Designing an antibody Fv against an HD domain-containing protein

The site on this HD domain-containing protein is a mixture of helices and loops in which acidic side chains lie among arginines and aromatic rings. A binder has to cover the rings while supplying partners for any charged groups it takes out of water. Nothing here is measured experimentally: the structures and the effects on binding are all computational predictions.

The target sequence is MFTLNKAALEAFVAPDYVGKDIMHGWAHIQRLLRLARQLASDYSHDPEVLELGAYFHGNIYAREDEIRRFLTETKLPAEQIERVVQAAYESQTDARPESIEGKLLHDAHLLEGGKTFMITKSLVTGTARGQSLEATLAYIENHVLGKFQCCLPESQALYAEKEAYTRDFLSELKSQL

The starting Fv is VH: DVQLQESGPGLVKPSQSLSLTCSVTGYSITYYHDWNWIRQFPGNKLEWMGYIKYDGKTLYNPSLKNRVSITRDTSKNQFFLKLNSVTAEDTARYYCTRGNLRFEYWGQGTLVTVSA VL: DIVMTQSQKFMSTSVGDRVSITCKASQNILIYLAWYQQKPGQSPKLLIYSISERFTGVPDRFTGSGSGTDFTLTINNMKSEDLADYFCQQYEDTPYTFGAGTKLELK

Predicted starting complex, target first:
Amino acid sequence: MFTLNKAALEAFVAPDYVGKDIMHGWAHIQRLLRLARQLASDYSHDPEVLELGAYFHGNIYAREDEIRRFLTETKLPAEQIERVVQAAYESQTDARPESIEGKLLHDAHLLEGGKTFMITKSLVTGTARGQSLEATLAYIENHVLGKFQCCLPESQALYAEKEAYTRDFLSELKSQL
Amino acid sequence: DVQLQESGPGLVKPSQSLSLTCSVTGYSITYYHDWNWIRQFPGNKLEWMGYIKYDGKTLYNPSLKNRVSITRDTSKNQFFLKLNSVTAEDTARYYCTRGNLRFEYWGQGTLVTVSA
Amino acid sequence: DIVMTQSQKFMSTSVGDRVSITCKASQNILIYLAWYQQKPGQSPKLLIYSISERFTGVPDRFTGSGSGTDFTLTINNMKSEDLADYFCQQYEDTPYTFGAGTKLELK
């Protein structure tokens, strides 16, 4: 159970997430947390570290000093603060997580939205940036598929299904263009 | 903000040991990241020498053939490089860095010359 | 060891140009590629990681691209302060390794 003041936490992180699209804003954190908690059911972990790591994923590089000050003022034990910072850094997609909370968050980022979200996210983002459909499909094929790997066995299996679905979708769509 | 600064003798005789100190301010070396030594040879080639992790575990570049050790003093927030049995080929600018996998913060580097 | 090759040691350019620096890995390194800038008398600075992600404070005229074994750092609208040595680095596996560098010079 989370022991920190949720309103204070949300106010602290709001500048980093307010005004962003569905892929990167507040809804993104909630999707990340739901999935990370589902994956965590089979693993011993600290639920507070997991939740705080998710909230600080997007701002750890820019605001680490502020995050540490915030957590210290909430009287989180020093050992837990270090685990939160570690989890936030390890949640980045190019990280090699060693902590269980880091692995859970890292994999949750890759699994976000299930089988269809890789396609849906890419199409929405590409259109918002003025990209052609062809450019967006090429991006998925050349820069996303086969480029990432989950840390946990269950996550690896789910991610493989996600990629297989995406490949099938792209093959079908391209055959009709 | 994290700052790293290298110090130690600039001249070392062949067959002796090179010893360097990295002094870290603005960040504890017991916090998450890896703490690396990287050297730059004449001609600009960069070589990762190894790291000591926030928990004290080490990993070394095999090319150094067990000549290297990296240690730390957490009470002084310092970590150290020792390179044994040096030759002129060990002449380089030595950097300490903070970074896991990729090197985000670097010291200014210190030149070490190995000469008789 | 994974060998990183920057085939061009020097590149001549002019202010305002679009400049591309290449790097090739001896094996597939997935996304685990970084670029560093080193100005004379300074330590290297991280520019790009994960092939295309700009590190904090890096201007958007720096872009990274490529996949697998072939990578490119592109500087759009080159400025005089961009004259430096540029290094690629792989972090797919230890030991972490660097390219030999590419020096940008004015024509």

Numbering runs sequentially along each chain and follows no antibody scheme. Binder residues carry a VH or VL label, and unlabelled residues belong to the target. At the outset, VH lies along the helical residues E64, R68, E82, Q86 and Y89, while VH CDR3 and the VL loops gather around Y61, D94 and R96.

The first mutant changes Y to S at position 31 of VH, in CDR1, and predicted affinity rises. The tyrosine lies against R68 and E82, whereas the serine hydrogen bonds to E82. VH Y54 also gains a hydrogen bond to E98. A small residue may simply fit better than a ring beside these charged helical side chains. This becomes the best design so far.

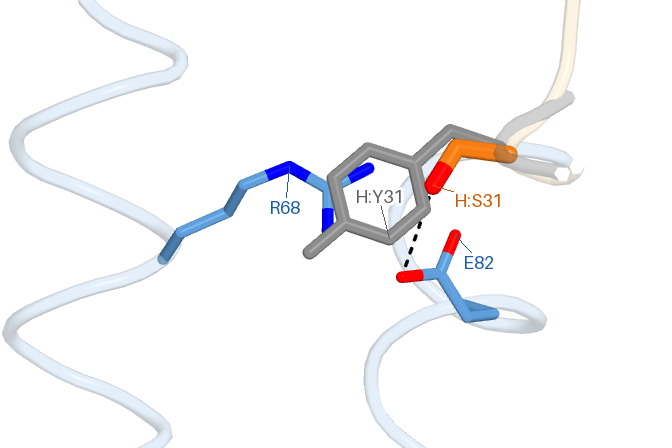
VH Y to S at position 31 beside target R68 and E82, with the old side chain in gray, the new one in orange and target residues in blue. Throughout, dashed lines are the polar contacts of just the one model drawn; the description keeps to bonds found in a majority of the models.

Next come two VL substitutions, Y to F at framework position 49 and S to Y at position 50 in CDR2. Computed binding goes down. VL F49 keeps little of the tyrosine's contact with D94, and VL Y50 trades the serine's hydrogen bond to D94 for contact with T93, D94 and F148. Covering a carboxylate while removing a polar partner is a plausible cost, although either substitution could be responsible. Neither is kept.

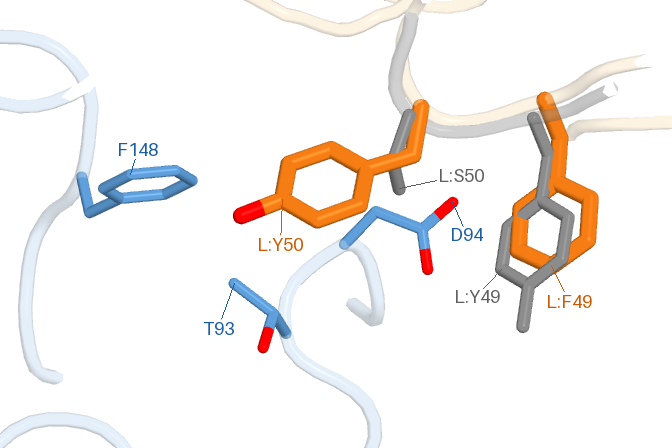
VL Y to F at position 49 and S to Y at position 50, with target T93, D94 and F148.

With Y to K at position 27 of VH and Y to E at position 91 of VL, the Fv is predicted to bind far worse. VH Y27, in CDR1, hydrogen bonds to E64 and R68, and the lysine instead forms a salt bridge with D65. VL Y91, in CDR3, both rests against D94 and hydrogen bonds to it, while the glutamate only grazes R96. Hydrogen bonds from VH to E82 and Y61 also disappear. Placing an acid near D94 looks unfavorable, but the pair cannot be separated, and both are dropped.

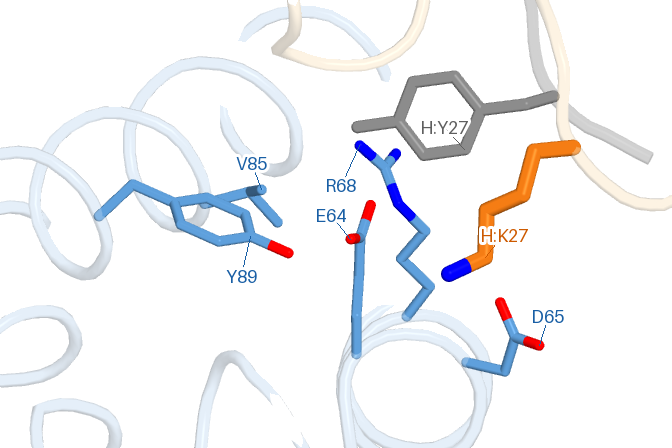
VH Y to K at position 27, with target E64, D65, R68, V85 and Y89.

Changing L to Y at position 30 of VL leaves predicted affinity about the same. Both side chains only brush G146 and K147 from CDR1, so the larger ring seems to find nothing more to hold. The leucine stays.

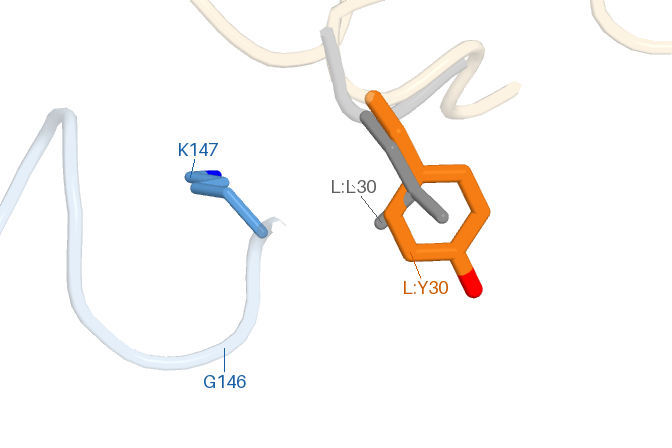
VL L to Y at position 30, near target G146 and K147.

For S to Q at position 50 of VL, computed binding is essentially unchanged. The glutamine gives up the hydrogen bond to D94, but lies against that residue and hydrogen bonds to T93. Elsewhere, the backbone of VH D1 loses its bond to D65. The serine's particular bond is evidently replaceable, at least by another polar contact, but the serine is retained.

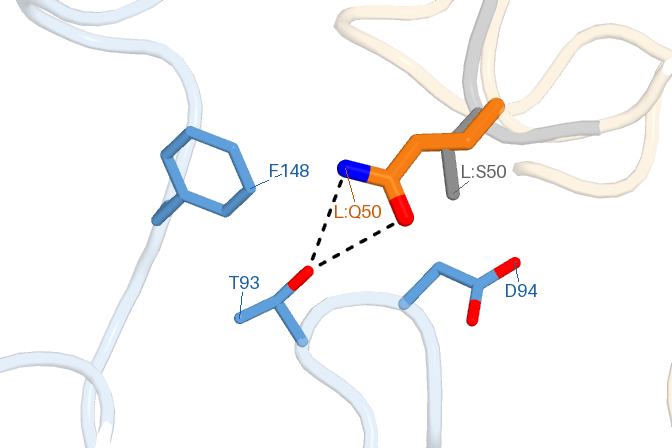
VL S to Q at position 50, with target T93, D94 and F148.

A mutant combining L to Q at position 30 and F to R at position 55, both in VL, is predicted to bind about as well as the best design so far. Position 30 again hardly reaches G146 and K147. In CDR2, the arginine makes no lasting contact where the phenylalanine meets Y61, and VH E104 loses a hydrogen bond to Y61. These contacts may contribute little in this setting. Neither substitution is carried forward.

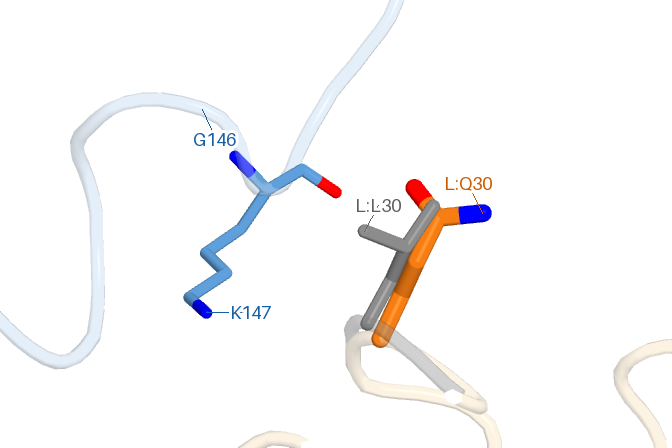
VL L to Q at position 30, near target G146 and K147.

Substituting S to A at position 31 of VH makes no real difference to predicted affinity. Alanine cannot form the serine's hydrogen bond and only skims R68 and E82. This suggests that the earlier gain comes more from removing the bulky tyrosine than from bonding to E82. Serine remains in place.

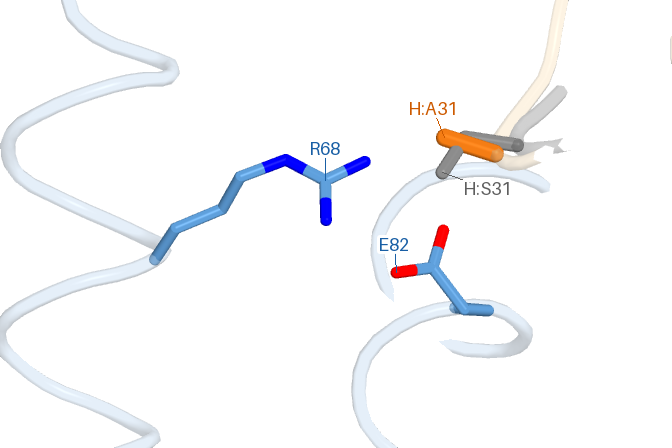
VH S to A at position 31, beside target R68 and E82.

When Y to I at position 32 of VH is paired with Y to V at position 91 of VL, predicted affinity falls. The isoleucine, in CDR1, still meets Q86 and Y89 but no longer E90. The valine makes a backbone hydrogen bond to R96 and loses the tyrosine's hold on D94. VH L101 gains contact with D94 and A95, apparently without making up the difference. Short branched side chains lack both the reach and the hydroxyl of tyrosine, which could matter at either position. Both tyrosines are kept.

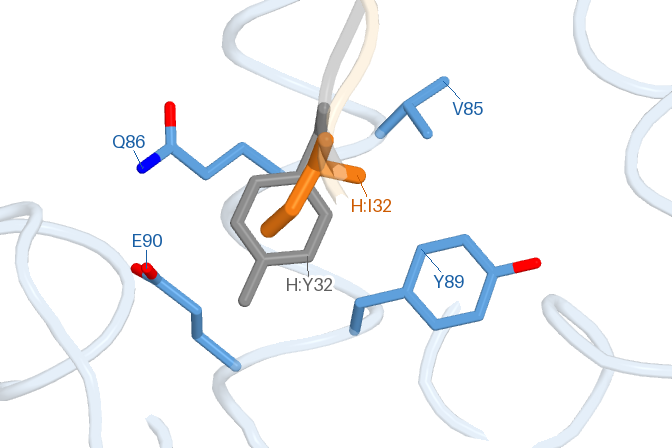
VH Y to I at position 32, with target V85, Q86, Y89 and E90.

Two VH substitutions, Y to R at position 27 and L to E at position 101, leave computed binding roughly level. VH R27 replaces the tyrosine's hydrogen bonds with salt bridges to E64 and D65, though it also comes close to the positive R68. In CDR3, VH E101 forms a salt bridge with R96 where the leucine simply leans on it, and VH R98 pairs with E64. The cost of pulling these charges out of water, along with repulsion from R68, may cancel the attraction. The best design so far stands.

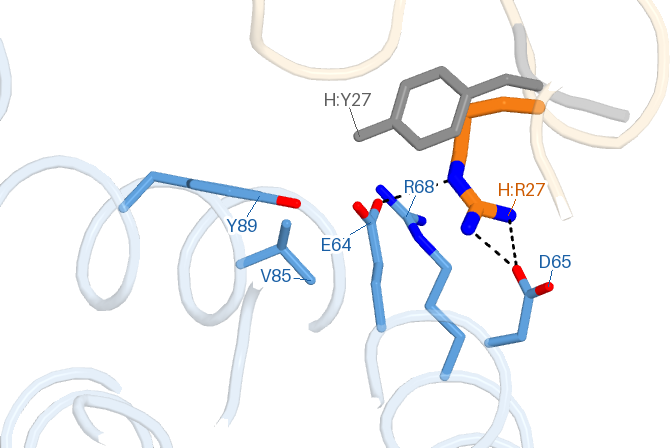
VH Y to R at position 27, with target E64, D65, R68, V85 and Y89.

The next mutant carries R to K at position 102 of VH and Y to R at position 32 of VL, and it is predicted to bind better. In VH CDR3, the lysine preserves the arginine's hydrogen bond to Y61 and salt bridge with D94. In VL CDR1, where the tyrosine merely rests against D94, the arginine hydrogen bonds to the backbone of D94 and A95 and lies along R96 despite their like charges. VL E92 gains a salt bridge with R96, which may ease that repulsion, and VL Y49 now meets Y61. Gripping the loop's backbone is an attractive explanation, though the lysine may contribute too. Both substitutions enter the best design so far.

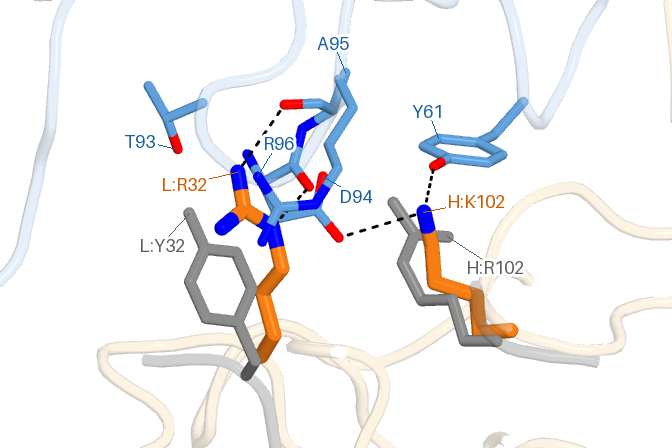
VL Y to R at position 32 and VH R to K at position 102, with target Y61, T93, D94, A95 and R96.

On that background, Y to R at position 91 of VL makes predicted affinity fall sharply. The arginine forms a salt bridge with D94 in place of the tyrosine's ring contact and hydrogen bond, while VL Y49 and VL F55 both lose touch with Y61. D94 already has VH K102 and VL R32 nearby, so more positive charge may crowd the site. Taken with the glutamate and valine mutants, this suggests that the position needs tyrosine's combination of a flat ring and a neutral donor. The tyrosine stays.

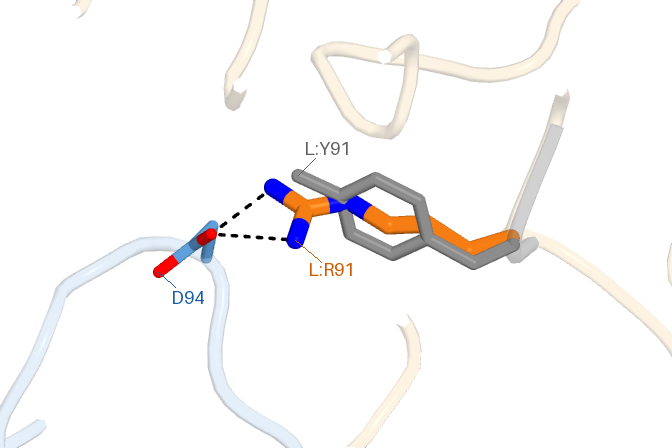
VL Y to R at position 91, beside target D94.

With H to L at position 33 and E to L at position 104, both in VH, computed binding goes up. In CDR1, VH L33 meets Y89 as the histidine does. In CDR3, the glutamate scarcely reaches Y61 and Y89, but VH L104 settles against both. VH Y27 shifts its hydrogen bonds from E64 and R68 to D65, and VH L101 loses contact with R96. A nonpolar side chain probably suits these aromatic rings better than a carboxylate, although neither leucine is tested alone. Both are carried forward.

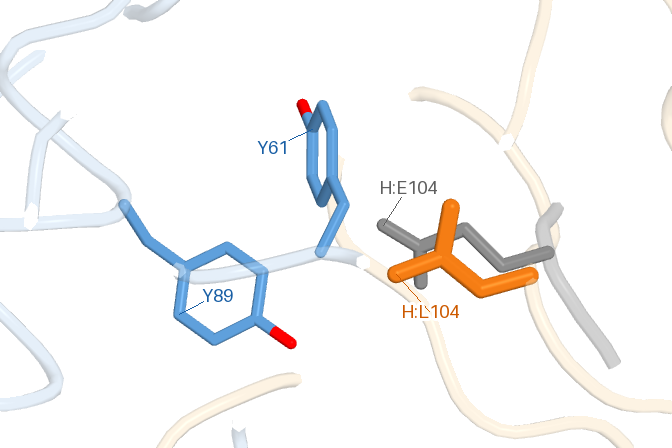
VH E to L at position 104, with target Y61 and Y89.

Combining K to Q at position 102 of VH with R to F at position 32 of VL gives a mutant predicted to bind worse. The glutamine hydrogen bonds to D94 but loses the salt bridge and the bond to Y61. The phenylalanine touches D94 but cannot hydrogen bond to the loop's backbone. The salt bridge from VL E92 to R96 goes too, as does the contact of VH L104 with Y61. Removing both positive groups from around D94 is a likely cause, and the pair is discarded.

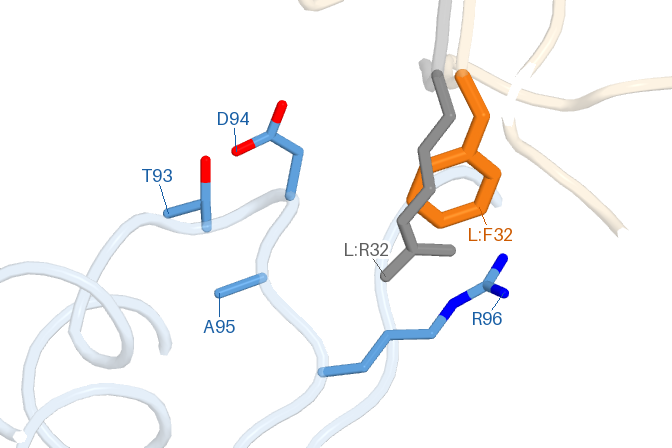
VL R to F at position 32, with target T93, D94, A95 and R96.

Predicted affinity holds steady with Y to M at position 49 of VL. Methionine lies against Y61 as the tyrosine does, and VH K102 adds some contact with that ring. A flexible nonpolar side chain appears sufficient at this framework position, but offers no advantage, so the tyrosine is retained.

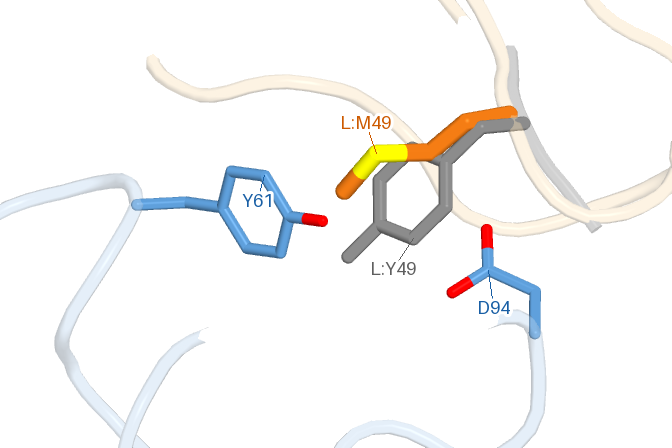
VL Y to M at position 49, with target Y61 and D94.

Restoring two starting residues, L to H at position 33 of VH and R to Y at position 32 of VL, sends computed binding down. The histidine still meets Y89, and VH Y27 swings back from D65 to E64 and R68. The tyrosine touches D94 but loses the arginine's backbone hydrogen bonds and its contact with R96. This agrees with the phenylalanine mutant in pointing to the value of VL R32, although the histidine could share the blame. Neither reversion is kept.

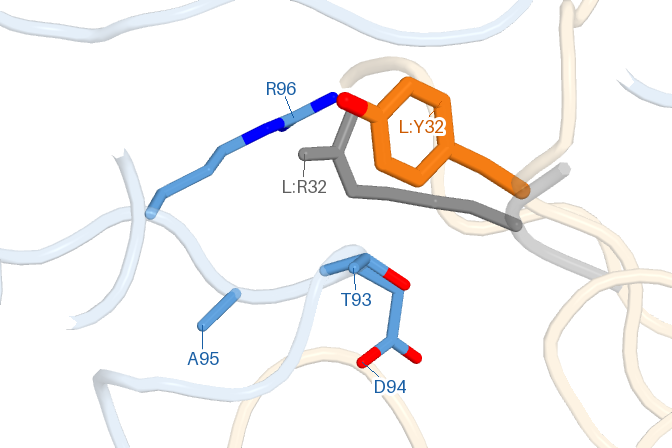
VL R to Y at position 32, with target T93, D94, A95 and R96.

The best design overall therefore carries VH S31, L33, K102 and L104 together with VL R32. It is predicted to bind far better than the starting Fv, and its interface is modelled with confidence.

The final sequence is VH: DVQLQESGPGLVKPSQSLSLTCSVTGYSITSYLDWNWIRQFPGNKLEWMGYIKYDGKTLYNPSLKNRVSITRDTSKNQFFLKLNSVTAEDTARYYCTRGNLKFLYWGQGTLVTVSA VL: DIVMTQSQKFMSTSVGDRVSITCKASQNILIRLAWYQQKPGQSPKLLIYSISERFTGVPDRFTGSGSGTDFTLTINNMKSEDLADYFCQQYEDTPYTFGAGTKLELK

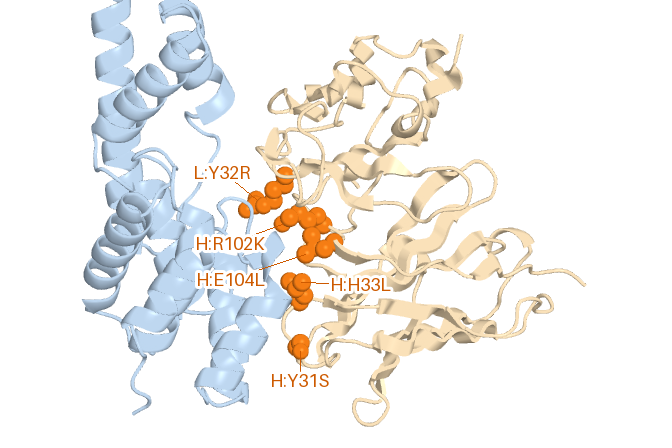
The final complex, with the target in pale blue, the binder in pale orange and side chains that differ from the start as orange spheres.

The predictions favor a binder that surrounds the loop from D94 to R96 with complementary partners. The clearest requirement is tyrosine at VL 91, against D94. The favored arrangement also has a positive side chain at VH 102 linking D94 and Y61, and arginine at VL 32 holding the loop's backbone, with VL E92 paired to R96. On the helices, the predictions favor a small residue at VH 31, tyrosine at VH 32, and leucines at VH 33 and VH 104 against Y89, with the latter also reaching Y61. Apart from VL 91 and VH 31, these preferences rest on paired substitutions and are less certain.

There is some freedom at VL 30, at VL 49, which accepts methionine, and at VL 50, which accepts serine or glutamine. The things to avoid are a charge in place of VL Y91, a bulky ring at VH 31, and probably a ring at VL 32 or VL 50. Extra salt bridges are no guarantee of better predicted binding on this charged surface, particularly when they displace a side chain that already fits.